# Nanobody variants against a pentapeptide repeat-containing protein

Target, a pentapeptide repeat-containing protein: MDTDTVRHIDDPLYEKLRSENMAAFNAAKAKQSQLPSFAHGDFRGLDLRGMDAQGLDLSHAYFRGADLRGIDFSDTQMEGASIAGAKISGCFFPHHLHADEIVISLNHGTRMRYSTRK

Starting nanobody: QWQLVESGGGLVQAGGSLRLSCTASGFATRDYLMGWYRQTAGNEREWVALILPSPRTIYADSVKGRFTISRDNAKNTVYLQMNSLKPEDTAVYYCTATRIGRGYEVETYWGQGTPVTVSS

Co-folded model of the target and the binder:
């Protein structure tokens, strides 16, 4: 699927993710009382295993081909993110994000949408 | 026990329209990720349209704006309305139902297929 535009993020915390240094990312994140938004961010192809995702804004972010295994996203903003071809075994996703949205994004690269609980 | 039965395929001229039907038995389509795939000779099957339980609809770029997927719960039937048909739409069309496991494993059930030929 076409991805229109990824956001250029000029932030030292984001740079730690781009360098795949999760120990440095987690340590720096733990010291910050406010976190930058990574909305619309580019994470394609990155190995993000071990990332502390709690409280992050990853809305509309791109994860094509990323390794996300074991990450707890349950308190992460993820609406609009796409995960085509990502590795997701062991992930926890936000509860508003139902399994069918995750599966179609894995297979077809659609942007995942939150749904109303019933 | 579970069945998906497609109908409505055939020969149509370019620019024409067809409506495909897929009737399910043994389960309620409203509870499943339902869809249409197509396969041309010598190629892999490709997705065309999906309808979620929510019931959000999603289309491949090649058919967006021309095809419409819909569900009739009373008839337990999913439709694919195909308008402005092109010779490139010539394929065998398959109805699908997808069950998703706890680990996001998918199990997809396929109908027998209904051939569509679009002549130029």
């Amino acid at each position: 699927m076409d991805t229109d535009t990824v956001r250029h993020i000029d932030d030292p915390l984001y740079e730690k993710l781009r360098s795949e240094n999760m120990a440095a990312f987690n340590a720096a994140k733990a010291k910050q009382s406010q976190l930058p938004s990574f909305a619309h961010g580019d994470f394609r192809g990155l190995d993000l295993r071990g990332m502390d995702a709690q409280g992050l804004d990853l809305s509309h972010a791109y994860f094509r081909g990323a390794d996300l295994r074991g990450i707890d996203f349950s308190d992460t903003q993820m609406e609009g993110a796409s995960i085509a071809g990502a590795k997701i075994s062991g992930c926890f996703f936000p509860h508003h994000l139902h399994a069918d949205e995750i599966v179609i994004s894995l297979n077809h690269g659609t942007r995942m949408r939150y749904s109303t609980r019933k | 026990q579970w069945q998906l039965v497609e109908s409505g395929g055939g020969l149509v001229q370019a620019g024409g329209s067809l409506r495909l039907s897929c009737t399910a038995s043994g389960f309620a389509t409203r509870d499943y990720l339902m869809g249409w795939y197509r396969q041309t000779a010598g190629n892999e099957r490709e997705w065309v349209a999906l309808i979620l339980p929510s019931p959000r609809t999603i289309y491949a770029d090649s058919v967006k704006g021309r095809f419409t997927i819909s569900r009739d719960n009373a008839k337990n039937t999913v439709y694919l309305q195909m308008n402005s048909l092109k010779p490139e739409d010539t394929a065998v069309y398959y109805c699908t139902a997808t069950r998703i496991g706890r680990g996001y494993e998918v199990e997809t059930y396929w109908g027998q297929g209904t051939p569509v030929t679009v002549s130029s």

The site centred on a helical stretch of the target comprising A99 through I104 and H108, with I88, F93, T110, R111 and R113 in nearby loops. Numbering runs sequentially along each chain and follows no antibody scheme.

In the starting design, binder L33 in CDR1 and L50, L52 and I58 in CDR2 gathered around target I104, while I100, Y104 and V106 in CDR3 covered the surface around target V103. Binder R56 paired with target E101, and framework residue W47 met target H108.

All structures and rankings here came from computed predictions of the interface, with no affinity measured. Each mutant was made from the best design so far and compared with it.

## I100N

The CDR3 mutation I100N ranked far worse than the starting design. The isoleucine had rested against target A99, D100 and V103, and the mutant could not be placed reliably on the target. Asparagine is similar in size but polar, so it probably made a poor cover for the alanine and valine.

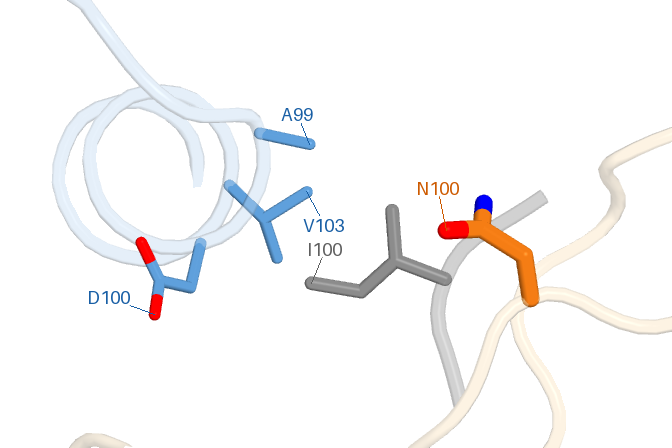
Binder I100N laid onto the earlier pose, with the old side chain gray, the new one orange and target A99, D100 and V103 blue. These views use one predicted model apiece and draw its polar contacts as dashes; the text counts only contacts that most of the models share.

## R56S

R56S, in CDR2, ranked far worse. The arginine had formed a salt bridge with target E101 and a hydrogen bond to the backbone of target R111, despite lying near the like-charged target R113. No dependable pose emerged with serine, which is uncharged and was presumably too short to reach either partner.

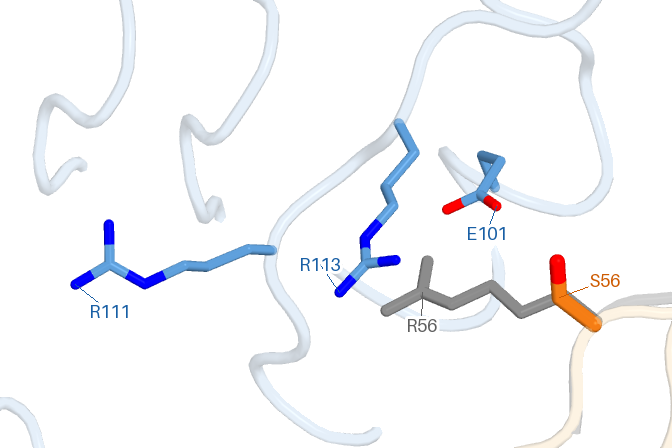
Binder R56S superimposed on the earlier pose, beside target E101, R111 and R113.

## R56N

With R56N, the design ranked much worse, and its placement was uncertain. Asparagine can donate hydrogen bonds, but it lacks the length and positive charge that let arginine engage both target E101 and the R111 backbone. Polarity alone appeared insufficient here.

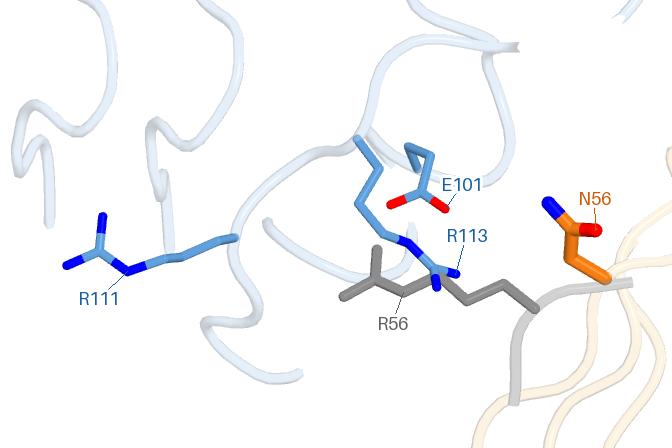
Binder R56N with target E101, R111 and R113.

## P53E

The CDR2 mutant P53E ranked far worse. Proline had only grazed target D100, and the glutamate mutant had no trustworthy pose. A negative charge beside that aspartate may have been repelled, and removing the rigid proline may also have altered the loop.

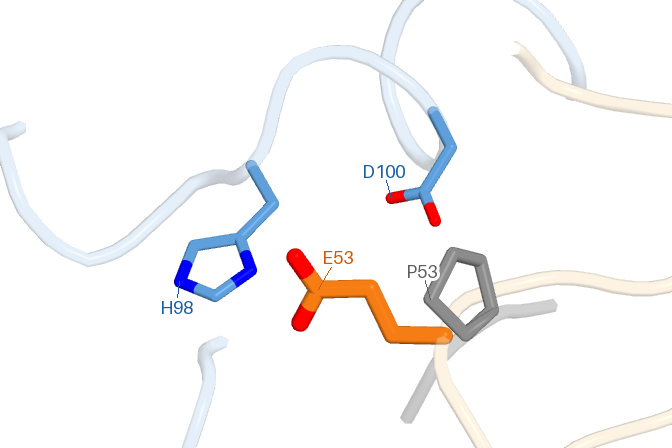
Binder P53E near target H98 and D100.

## I58Q

I58Q left the design ranking far worse. This CDR2 isoleucine had lain against target I104 and T110, whereas the mutant's position could not be predicted with confidence. A flexible side chain ending in a polar amide likely suited this largely nonpolar contact poorly.

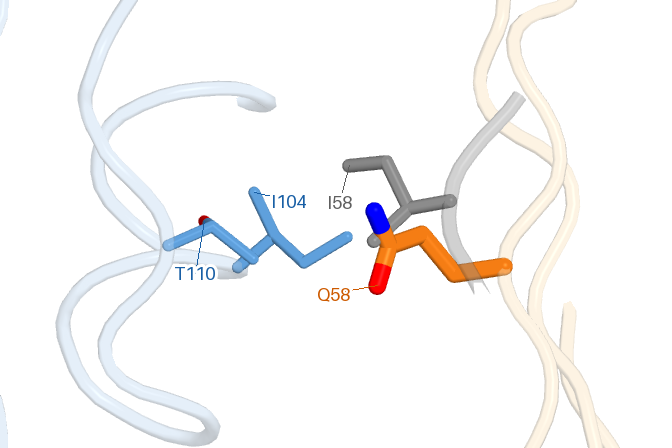
Binder I58Q next to target I104 and T110.

## P53T/I100L

The double mutant P53T/I100L ranked worse. Where proline had scarcely reached target D100, T53 pressed against it and hydrogen-bonded to it, including through the backbone. Binder L100 kept target A99 and V103 but exchanged D100 for I102.

The whole pose also shifted. Binder L33 gained contact with target V103, but W47 lost its hydrogen bond to target H108, L50 left target I104, and R56 no longer lay snugly against target E101. These losses may have outweighed the gains, though this comparison alone could not assign them to either mutation.

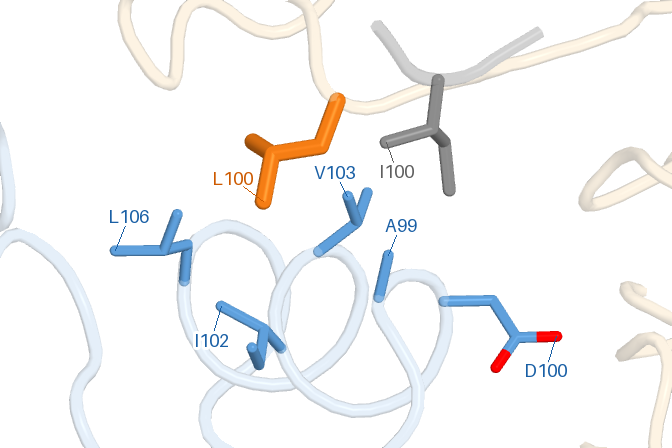
Binder I100L among target A99, D100, I102, V103 and L106.

## Y104I

Y104I, in CDR3, ranked far worse. The tyrosine had spread over a hydrophobic patch made of target I88, F93, A99, I102 and V103, and no reliable complex was predicted with isoleucine. Although hydrophobic, the shorter branched side chain probably could not cover the same area as a flat ring.

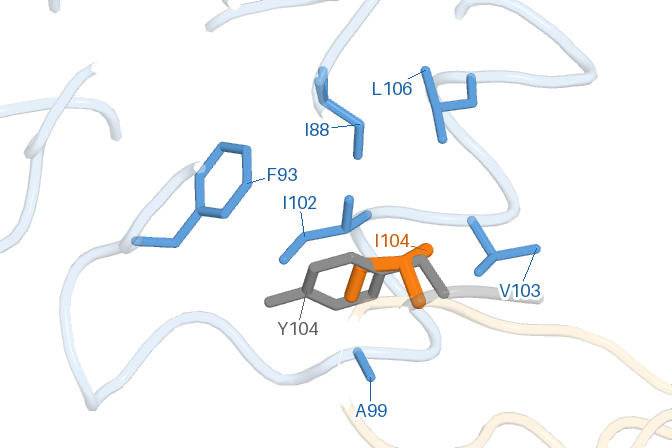
Binder Y104I with target I88, F93, A99, I102, V103 and L106.

## R56D

Reversing a charge with R56D gave a mutant that ranked far worse and had no well-defined pose. Aspartate might in principle have paired with target R113, but it could not replace the salt bridge to target E101 and may have repelled that residue. As with serine and asparagine, the loss of a long, positive side chain was the likely problem.

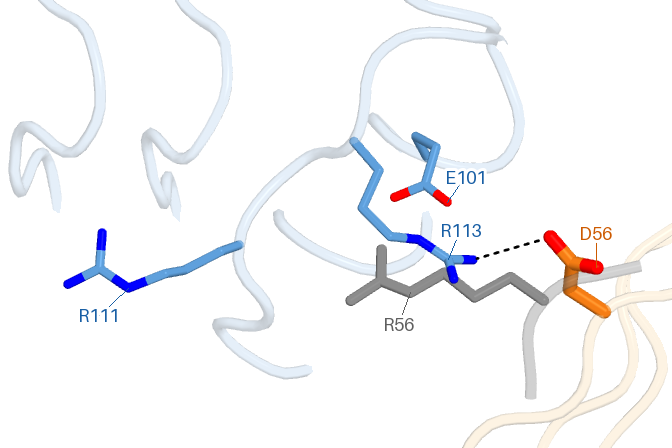
Binder R56D beside target E101, R111 and R113.

## Y104H

The Y104H mutant ranked much worse, and its docking was unresolved. Histidine kept an aromatic ring, but a smaller and more polar one than the ring that had met target I88, F93 and their neighbours. Together with Y104I, this suggested that the patch favored a side chain both broad and nonpolar.

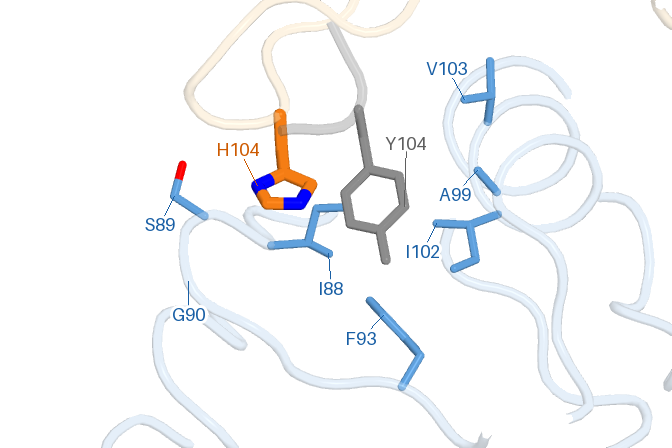
Binder Y104H with target I88, S89, G90, F93, A99, I102 and V103.

## L33E

In CDR1, L33E ranked far worse. Leucine had helped enclose target I104, and with glutamate the nanobody had no convincing placement. Burying a carboxylate against a hydrocarbon is costly, and the acidic target residues D100 and E101 may have added repulsion.

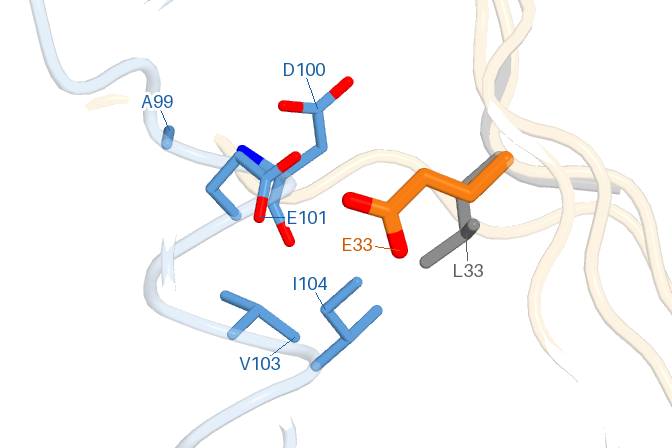
Binder L33E laid onto the earlier pose, with target A99, D100, E101, V103 and I104.

## L52F

L52F ranked far worse. This CDR2 leucine had fitted against target D100, E101 and I104, while the mutant yielded no pose firm enough to interpret. Since phenylalanine is also hydrophobic, its bulk and rigid shape were the more plausible cause.

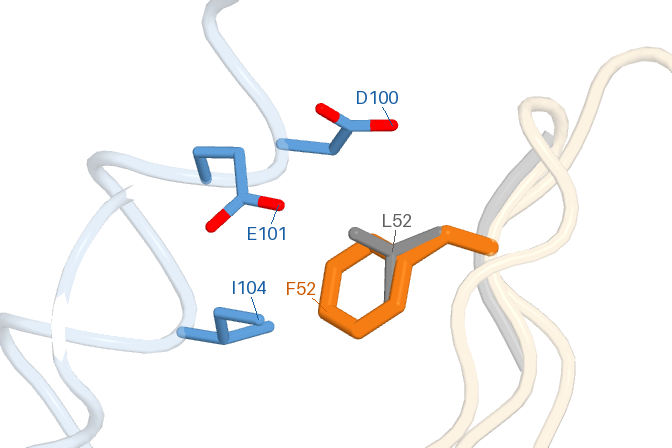
Binder L52F overlaid on the earlier pose, against target D100, E101 and I104.

## P53T

On its own, P53T ranked far worse, so the starting design remained the best so far. The mutant could not be positioned reliably, and proline's faint contact with target D100 did not explain so large a drop. P53T/I100L had fallen less, which suggested that L100 partly compensated when threonine was present.

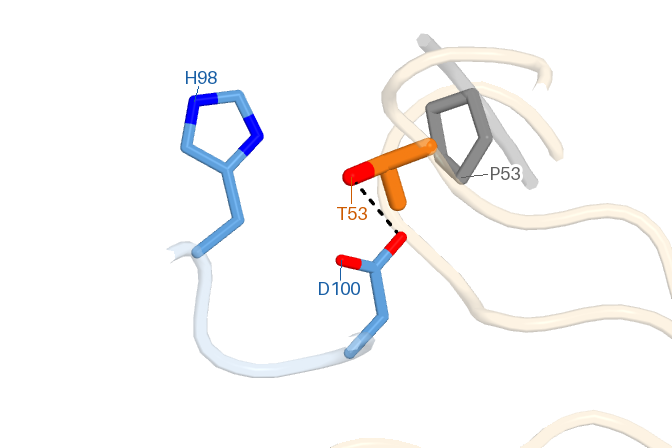
Binder P53T near target H98 and D100.

## I58V

I58V ranked better and became the best design so far. Valine, one carbon smaller than isoleucine, kept the contact with target T110 but no longer reached target I104, and binder W47 lost its hydrogen bond to target H108. These losses did not account for the improvement. Unlike glutamine, however, valine preserved the branched, nonpolar character of the position.

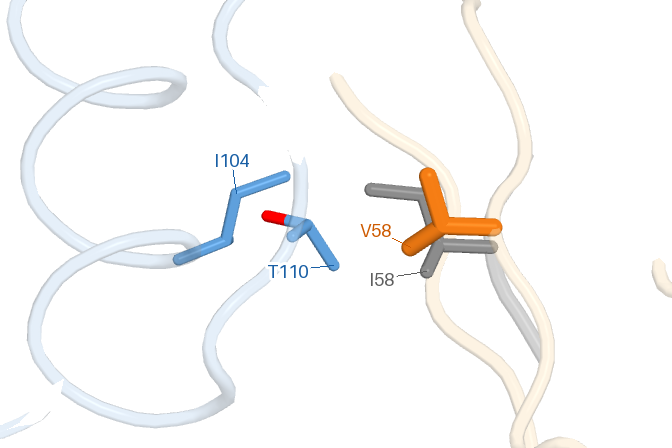
Binder I58V next to target I104 and T110.

## L52R/Y104M

Added to the I58V design, L52R/Y104M ranked far worse and left the binding mode undetermined. Arginine offered a charge complementary to target D100 and E101, but replaced a compact leucine that also met target I104. Methionine removed the ring from the patch around target F93. Either mutation, or both, could have been responsible.

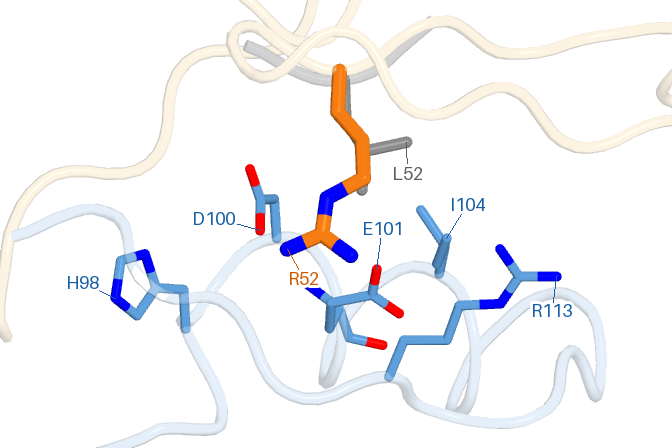
Binder L52R laid onto the earlier pose, with target H98, D100, E101, I104 and R113.

## A28T/Y104F

A28T/Y104F ranked better, and both mutations were carried forward with I58V. Binder position 28, in CDR1, made no consistent contact with the target as either residue. F104 met the same target residues as tyrosine had: I88, F93, A99, I102 and V103. Dropping the hydroxyl while keeping the ring may have suited this hydrophobic patch, but neither mutation was tested alone, so the credit could not be divided.

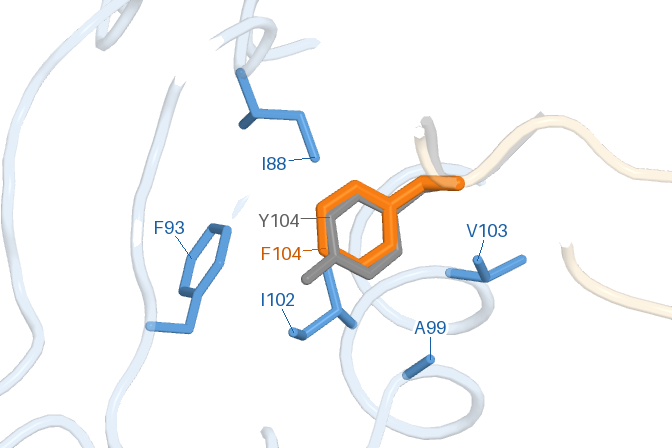
Binder Y104F against target I88, F93, A99, I102 and V103.

## L52I

Compared with the A28T/I58V/Y104F design, L52I ranked far worse. Isoleucine still touched target D100 and E101 but lost leucine's contact with target I104. Moving the branch closer to the backbone apparently withdrew it from that hydrophobic partner. As with L52F, shape seemed to matter even among nonpolar residues.

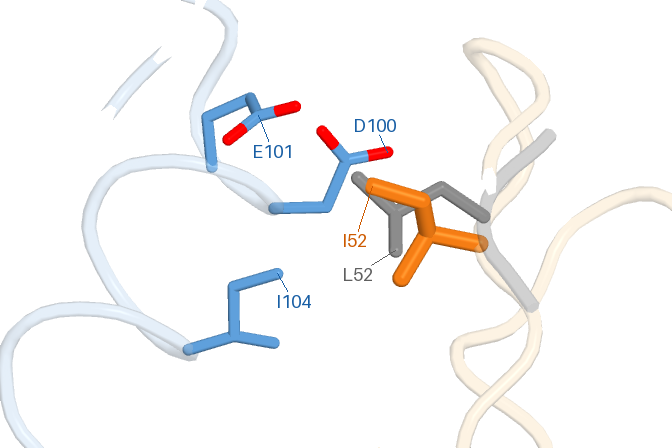
Binder L52I with target D100, E101 and I104.

## P53R

With P53R, the design ranked better, and the mutation was kept. In place of proline's glancing contact, arginine lay against target D100 and formed a salt bridge and a backbone hydrogen bond with it, although binder V58 lost contact with target T110. Charge pairing was the likeliest benefit, since neither glutamate nor threonine had helped here, even when threonine hydrogen-bonded to the same aspartate.

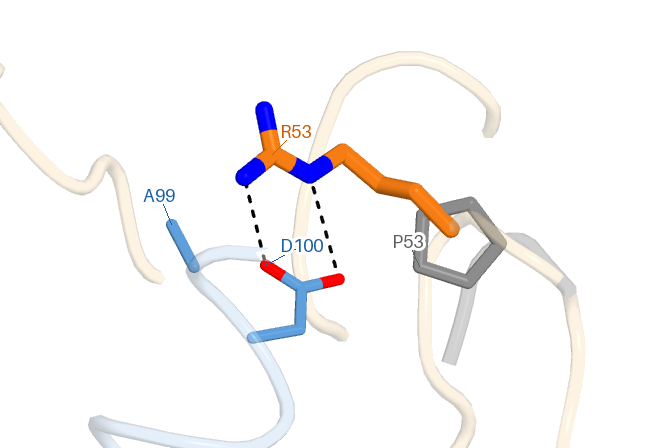
Binder P53R beside target A99 and D100.

## L33N/I100E

L33N/I100E ranked far worse than the design carrying P53R, and no credible arrangement of the complex emerged. Binder L33 had covered target I104, and binder I100 had met target A99, D100 and V103. Both nonpolar side chains became polar, one bringing an acid close to D100. Their effects were not separated, but the outcome agreed with those of L33E and I100N.

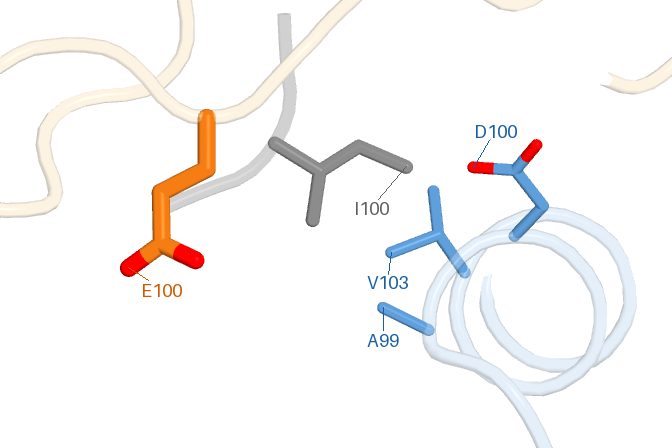
Binder I100E superimposed on the earlier pose, with target A99, D100 and V103.

## A28T/P53R/I58V/Y104F

The best design overall carried A28T/P53R/I58V/Y104F and ranked far better than the start.

Final nanobody: QWQLVESGGGLVQAGGSLRLSCTASGFTTRDYLMGWYRQTAGNEREWVALILRSPRTVYADSVKGRFTISRDNAKNTVYLQMNSLKPEDTAVYYCTATRIGRGFEVETYWGQGTPVTVSS

Its interface was predicted with confidence. In the final model, binder L33, L50, L52 and V58 surrounded target I104, R53 and R56 paired with target D100 and E101, and CDR3 covered the patch around target V103. In the binder framework, Y37 touched and hydrogen-bonded to target H108, while W47 lay against target H108 and T110.

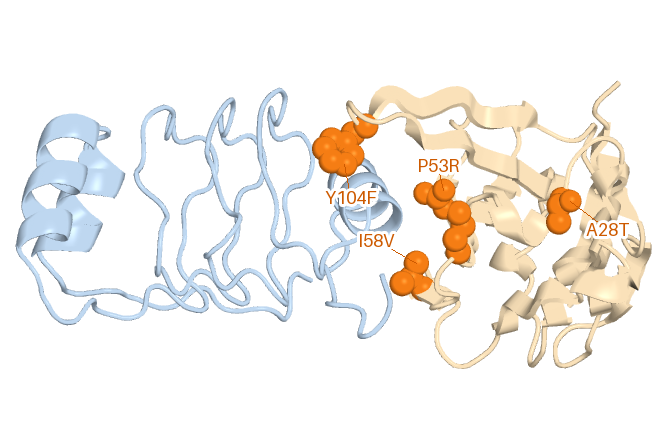
The final complex, with the target pale blue, the binder pale orange and the side chains that differ from the start as orange spheres.

## What the target wanted from a binder

The predictions favored closely fitted nonpolar side chains over the target's hydrophobic surface. Around target I104, this meant leucine at binder positions 33 and 52 and a small branched residue at 58, with valine ahead of isoleucine. Around target V103 and F93, it meant an aliphatic residue at binder position 100 and a six-membered aromatic ring at 104, phenylalanine in the best design. Beside these contacts, the predictions favored long, positive side chains, with arginines at binder positions 53 and 56 facing target D100 and E101.

The changes to avoid were polar or acidic residues at binder positions 33, 58 and 100, short replacements for R56, and glutamate or threonine at 53. Seemingly conservative swaps also called for care, since isoleucine or phenylalanine at binder position 52, and isoleucine or histidine at 104, all ranked far worse.